The target is Starvation-inducible DNA-binding protein.

Target sequence: MTQTAAALTTDAKTAIADALNQSVAETAVTTMLAQNFHWNVKGMGFGPLHDLFQKIYEDHFIGQDDLAERVRALDVHAEGTLAGMLKRSKVSEHDGHATDKEMIRIMMEAQQTLASTLAGAGELAAEHGDTLTEDLCISRGTTHEKFAWFLRAHLAG

Starting minibinder: GRRRRSSRSRKEEEKERARERFKARFFDKLIADLPDEVDGDDEELLAFIKAMKEAVKRGDFEEAMRLFREFDKKWEERLKRKKR

Modelled complex:
């Protein structure tokens, strides 16, 4: 039987949207983290890392909007305040006083946190047959795993 | 004694299968999005890709992730050699 998002129960919509709102919050915090590191990175890896942090925050700004729009499509309020997003997020802020290797580790861990959050949201969506949310979580989650992969490669080398 | 499955136990198994299908789709996408130059003529990297696909097929997603991490390490070593 084929079911649309409109056929989801209110409890399912609420649970899925809550997981997505956590993803929105973590994406927003990680966006600013990447931008902070873009401004402040120094050292031997400056050029490539400067470019990579920019690619990350540009991607994440768009990804944040895609996730929040899905929350609204499920008829749930999207969390849009900085204080609220910081409260939800498992990604912590950082002040940017760090070596290039520390920045790589911090950002890699943020990407892995986002991938884990999105995998959880996607698994929950799958349990309820919410295929549009599943597709979004796969797209965003694999993007974060690839950023973590790329960051880890910089650390090894 | 025999163990009988309840309707709740069956629902939990269905949820687990849905989660496993999601994870398989996730890894299939991740593997499919690898750069084309990785798919060229490097037989060692291709063997990693095949091993990742096989792990996904049998539902061993922890092994799939371990192989993905080893793959990116080997791939980065290749990129460093090509830059010279």
């Amino acid at each position: 039987m084929t079911q649309t998002a409109a056929a989801l129960t209110t409890d399912a919509k609420t649970a899925i949207a809550d997981a997505l709102n956590q993803s929105v919050a973590e994406t927003a915090v990680t966006t600013m983290l990447a931008q902070n590191f873009h401004w402040n990175v120094k050292g031997m890896g400056f050029g490539p890392l400067h470019d990579l942090f920019q690619k990350i925050y540009e991607d994440h700004f768009i990804g944040q909007d895609d996730l929040a729009e899905r929350v609204r499509a499920l008829d749930v309020h999207a969390e849009g305040t900085l204080a609220g997003m910081l409260k939800r997020s498992k990604v912590s802020e950082h002040d940017g006083h760090a070596t290039d290797k520390e920045m790589i580790r911090i950002m890699m861990e943020a990407q892995q946190t986002l991938a884990s959050t999105l995998a959880g949201a996607g698994e929950l969506a799958a349990e309820h047959g919410d295929t549009l949310t599943e597709d979004l979580c796969i797209s965003r989650g694999t993007t974060h795993e690839k950023f973590a992969w790329f960051l880890r490669a910089h650390l090894a080398g | 004694g025999r163990r009988r499955r309840s309707s709740r136990s069956r629902k939990e198994e269905e949820k687990e299968r849905a989660r496993e299908r999601f994870k398989a789709r996730f890894f299939d996408k991740l593997i499919a999005d690898l750069p084309d130059e990785v798919d060229g003529d490097d037989e060692e990297l291709l063997a990693f890709i095949k091993a990742m696909k096989e792990a996904v097929k049998r539902g061993d997603f922890e092994e799939a992730m371990r192989l993905f991490r080893e793959f990116d390490k080997k791939w980065e070593e290749r990129l460093k050699r090509k830059k010279r």

All structures and binding effects here are computed, and only experiments could confirm them.

## Round 1

The binder's Lys29 rests on target Ile138 and Thr142, and its Leu30 on target Glu145. Does changing lysine 29 to phenylalanine and leucine 30 to glutamine reduce predicted affinity?

Prediction: Yes, sharply, and the starting design remains the baseline. No reliable pose emerges. A rigid ring may fit poorly where flexible lysine lay, or glutamine may weaken nonpolar packing.

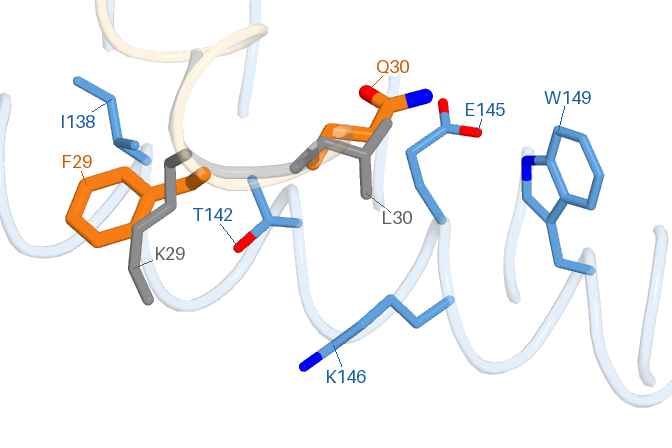
Lysine 29 to phenylalanine and leucine 30 to glutamine near target Ile138, Thr142 and Glu145, with old side chains gray, new ones orange and target residues blue. Here and below, any dashes link polar atoms that lie close in one sampled model; the text follows the consensus of the predictions, so the two can differ.

## Round 2

Binder Arg19 forms a salt bridge with target Glu127, while binder Phe22 lies against target Ala119, Gly122, Glu123, Glu134, Cys137 and Ile138. Would you expect arginine 19 to alanine, with phenylalanine 22 to leucine, to loosen the modelled hold?

Prediction: Yes, greatly. The binder's placement becomes uncertain. Alanine cannot pair with a charge and leucine covers less surface, so either could be responsible.

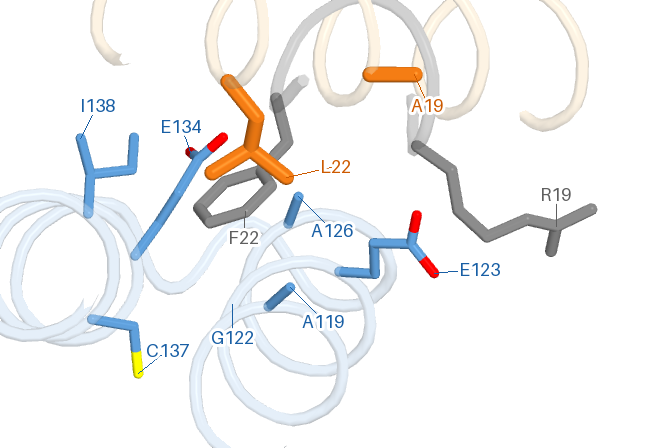
Arginine 19 to alanine and phenylalanine 22 to leucine, with target Gly122, Glu123 and Ile138.

## Round 3

Binder Lys23 touches target Glu123, and binder Met65 has no lasting target contact. How do lysine 23 to proline and methionine 65 to glutamate affect computed binding?

Prediction: Negatively, and by a wide margin. No dependable complex forms. Proline may disrupt the binder's first helix, and glutamate adds negative charge against an acidic target surface.

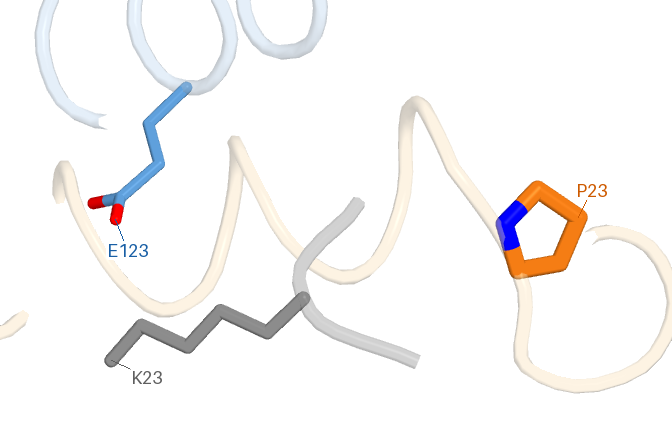
Lysine 23 to proline, with target Glu123.

## Round 4

In the first helix, binder Lys15 meets target Glu127, and binder Lys29 meets target Ile138 and Thr142. Gain, loss or no change from lysine 15 to histidine plus lysine 29 to tyrosine?

Prediction: Loss. Both new residues keep the old partners, and Tyr29 adds target Ser139. Binder Arg69 gains a salt bridge to target Glu145, but binder Leu30 loses that residue. The ring at 29 may disturb neighbouring packing, though the contacts give no clear cause.

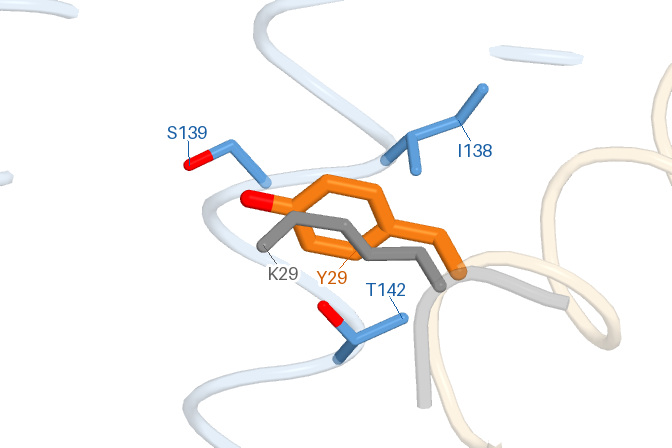
Lysine 29 to tyrosine, with target Ile138, Ser139 and Thr142.

## Round 5

Binder Phe26 covers target Ile138, Gly141 and Thr142, sharing the isoleucine and threonine with binder Lys29. Were the binder to carry phenylalanine 26 to methionine and lysine 29 to serine, how would it fare?

Prediction: Likely worse than the baseline. Met26 reaches target Ala119 but leaves Thr142, while Ser29 hydrogen-bonds to Thr142 but leaves Ile138. The new bond probably cannot repay the reduced nonpolar cover.

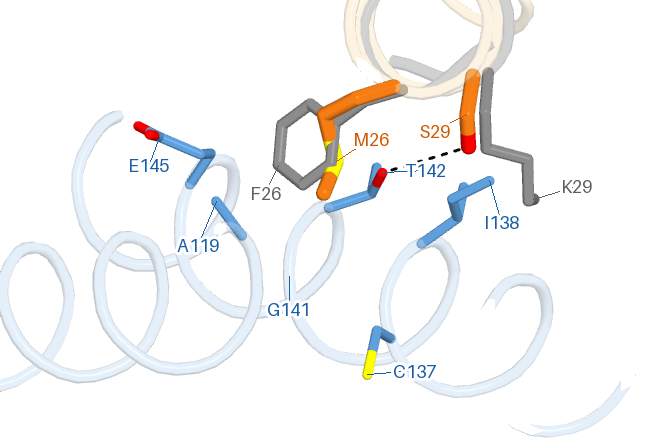
Phenylalanine 26 to methionine and lysine 29 to serine, with target Ala119, Ile138 and Thr142.

## Round 6

Binder Lys15 leans on target Glu127, and binder Asp72 makes a salt bridge with target Arg152. Does changing lysine 15 to alanine and aspartate 72 to asparagine reduce predicted affinity?

Prediction: No, it raises it, and this design becomes the baseline. Ala15 and Asn72 still touch the same partners, without the salt bridge. Binder Lys80 gains target Ala156, and binder Phe71 leaves target Trp149. Alanine may steady the helix, or losing an acid may suit this acidic surface, but neither substitution is tested alone.

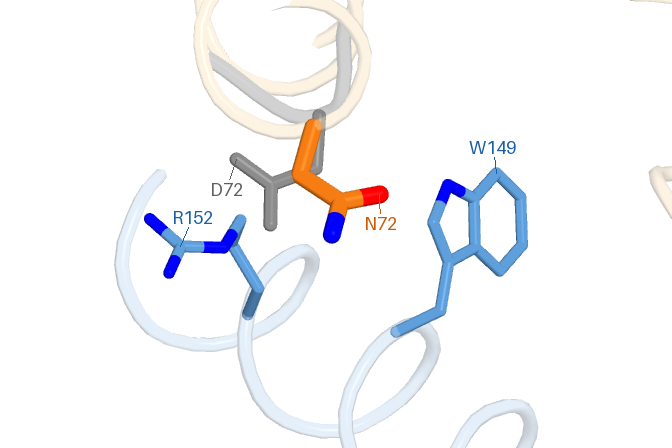
Aspartate 72 to asparagine, with target Trp149 and Arg152.

## Round 7

Binder Arg21 makes no consistent target contact, whereas binder Phe22 spans the patch around target Gly122 and Ile138. Would you expect arginine 21 to leucine, with phenylalanine 22 to leucine, to loosen the modelled hold?

Prediction: Yes, considerably. No pose can be trusted. Leu22 has now fared badly with different companions, suggesting that a branched side chain cannot replace the flat ring.

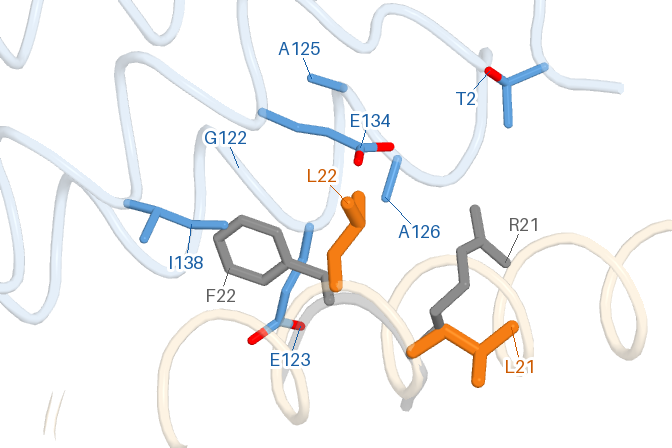
Arginine 21 to leucine and phenylalanine 22 to leucine, with target Gly122, Ala126 and Ile138.

## Round 8

Binder Arg19 pairs with target Glu127, and binder Phe26 sits on target Ala119, Ile138, Gly141 and Thr142. What is the computed effect of arginine 19 to lysine and phenylalanine 26 to glutamate?

Prediction: Negative, strongly so. The binder finds no convincing position. Lysine preserves the charge at 19, so the likelier cause is placing an acid on a largely nonpolar patch.

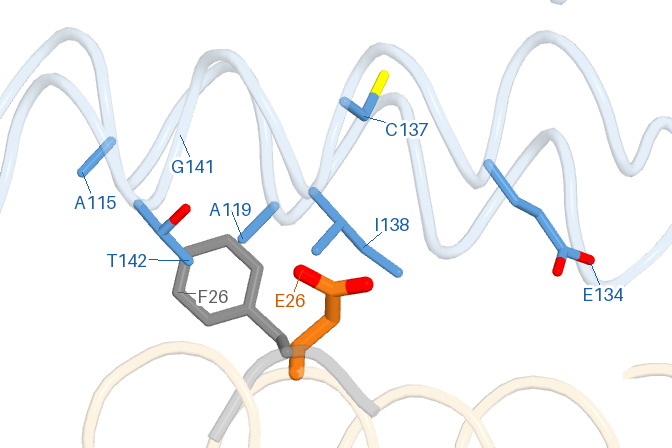
Phenylalanine 26 to glutamate, with target Ala119, Ile138, Gly141 and Thr142.

## Round 9

Binder Phe26 occupies the patch around target Gly141, and binder Ala64 has no regular partner on the target. Gain, loss or no change from phenylalanine 26 to tyrosine plus alanine 64 to valine?

Prediction: Loss. Tyr26 keeps the old contacts and adds hydrogen bonds to target Glu145 and the backbone of target Gly141, while Val64 stays clear. The contacts do not explain the decline. Burying a hydroxyl may cost more than it returns, or valine may suit the binder's third helix poorly.

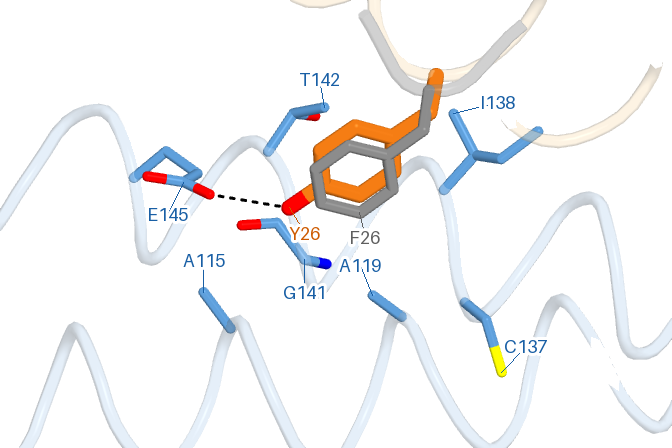
Phenylalanine 26 to tyrosine, with target Ile138, Gly141 and Glu145.

## Round 10

Binder Phe22 lies across target Ala119, Gly122 and Ile138, and binder Lys83 touches the target's terminal Gly157. Were the binder to carry phenylalanine 22 to glutamine and lysine 83 to arginine, how would it fare?

Prediction: Likely far worse than the baseline, with no well-defined pose. The tail substitution is conservative, so suspicion falls on replacing the ring with a polar amide.

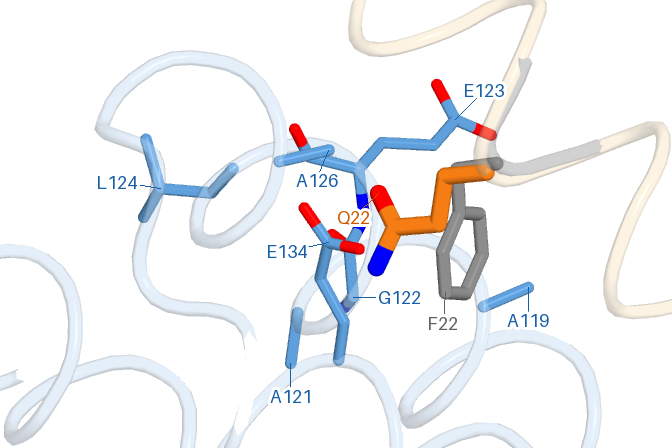
Phenylalanine 22 to glutamine, with target Ala119, Gly122 and Glu123.

## Round 11

Binder Lys23 contacts target Glu123, and binder Phe26 contacts target Ile138 and its neighbours. Does changing lysine 23 to phenylalanine and phenylalanine 26 to histidine reduce predicted affinity?

Prediction: Yes, steeply, leaving the complex unresolved. Histidine is aromatic but smaller and more polar, which probably suits this patch badly. Bulk at 23 may also interfere.

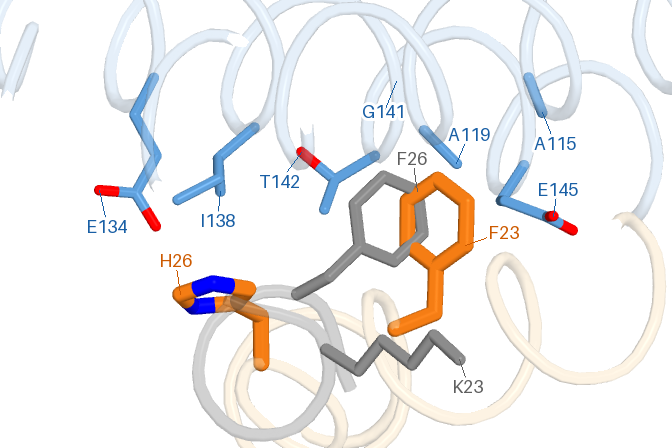
Lysine 23 to phenylalanine and phenylalanine 26 to histidine, with target Ala119, Ile138 and Gly141.

## Round 12

Binder Lys23 rests on target Glu123. In a binder loop, Glu76 touches target Ala156 and forms a salt bridge with target Arg152. Would you expect lysine 23 to serine, with glutamate 76 to proline, to loosen the modelled hold?

Prediction: No, it tightens it, and both substitutions join the baseline. Ser23 only grazes Glu123, and Pro76 lies against target Met108 and Arg152.

The binder shifts position. Its Leu30 and Leu45 replace its Pro35 and Trp75 on target Trp149, and its Asp42 now pairs with Arg152. Proline may stiffen the loop in a way that favors this arrangement, though serine could share the credit.

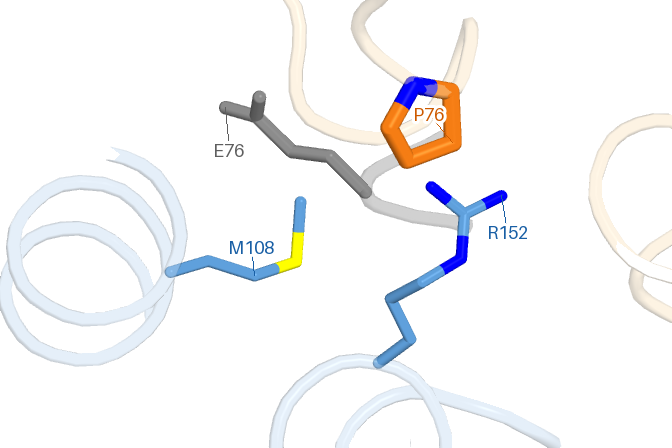
Glutamate 76 to proline, with target Met108 and Arg152.

## Round 13

Binder Arg25 makes salt bridges with target Glu134 and Asp135 and touches target Ile138, while binder Arg81 has no stable contact. How do arginine 25 to methionine and arginine 81 to tyrosine affect computed binding?

Prediction: Negatively, and severely. No credible pose remains. Methionine offers length without charge, so losing the salt bridges is the likelier explanation.

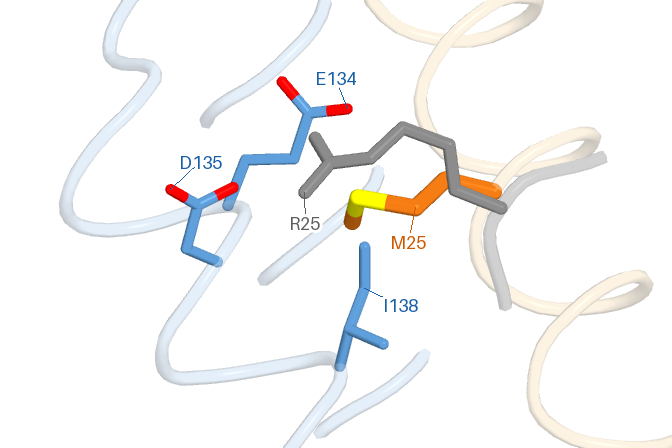
Arginine 25 to methionine, with target Glu134, Asp135 and Ile138.

## Round 14

Binder Arg19 still pairs with target Glu127, and binder Phe22 still covers the patch around target Gly122. Gain, loss or no change from arginine 19 to lysine plus phenylalanine 22 to histidine?

Prediction: A large loss, with the binding mode left uncertain. As with leucine and glutamine, position 22 seems to miss its broad nonpolar ring. Lysine at 19 may contribute, since it appears only alongside the loss of a phenylalanine.

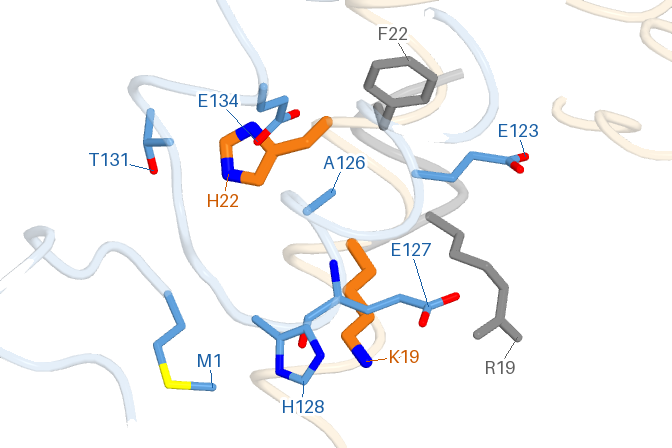
Arginine 19 to lysine and phenylalanine 22 to histidine, with target Glu123, Glu127 and Glu134.

## Round 15

Binder Trp75 touches target Arg105, Met108 and Glu109, and binder Leu79 touches target Met108 and Leu155. Were the binder to carry tryptophan 75 to glutamine and leucine 79 to alanine, how would it fare?

Prediction: Likely better than the baseline, so both are kept. Neither new residue makes a lasting target contact, and binder Pro76 and Arg78 also lose contacts. These losses do not explain the gain. Perhaps less bulk at the edge lets the rest of the binder settle more comfortably.

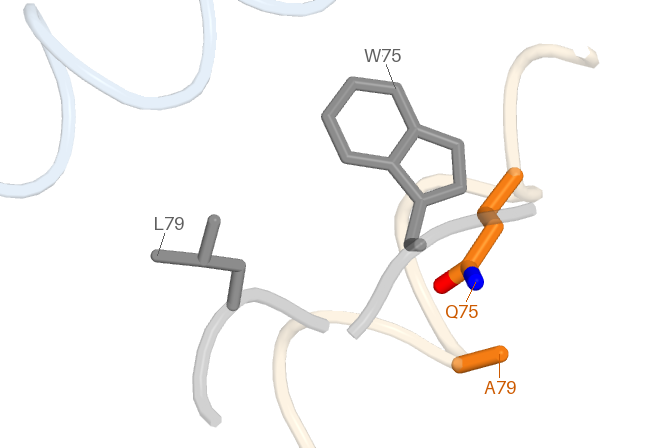
Tryptophan 75 to glutamine and leucine 79 to alanine, with no target residue near enough to draw.

## What the predictions favor

The best design carries Ala15, Ser23, Asn72, Gln75, Pro76 and Ala79. It is predicted to bind far better than the start, with a confidently modelled interface.

Final sequence: GRRRRSSRSRKEEEAERARERFSARFFDKLIADLPDEVDGDDEELLAFIKAMKEAVKRGDFEEAMRLFREFNKKQPERAKRKKR

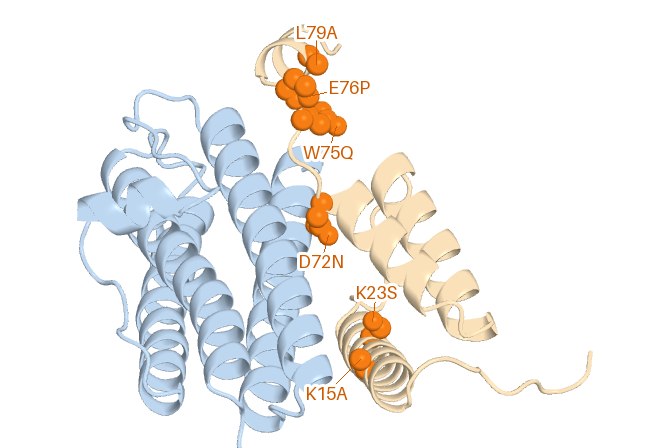
The final complex, with the target pale blue, the binder pale orange and side chains that differ from the start as orange spheres.

Substitutions always came in pairs, so individual preferences are inferences. The predictions favor phenylalanine at binder positions 22 and 26, where the small side chains of target Ala119, Gly122 and Gly141 appear to leave room for flat rings beside Ile138. Around them, they favor binder Arg19 facing target Glu127, binder Arg25 facing target Glu134 and Asp135, and a long, flexible binder Lys29 across target Ile138 and Thr142.

Farther along, the final model places binder Leu30 and Leu34 on target Trp149, and binder Asp42, Leu45 and Phe71 at target Arg152. Binder Phe68 packs against target Ala115 and Glu145, and binder Asn72 hydrogen-bonds to that glutamate. Binder Arg69 and Lys80 pair with target Glu123 and Glu109, respectively.

Small residues suit binder positions 15, 23 and 79, as do glutamine at 75 and proline in the loop at 76. The predictions argue against replacing either central phenylalanine, removing the charge at 19 or 25, or putting proline in the first helix. Extra hydrogen bonds and bulk at the edge do not by themselves promise better predicted binding.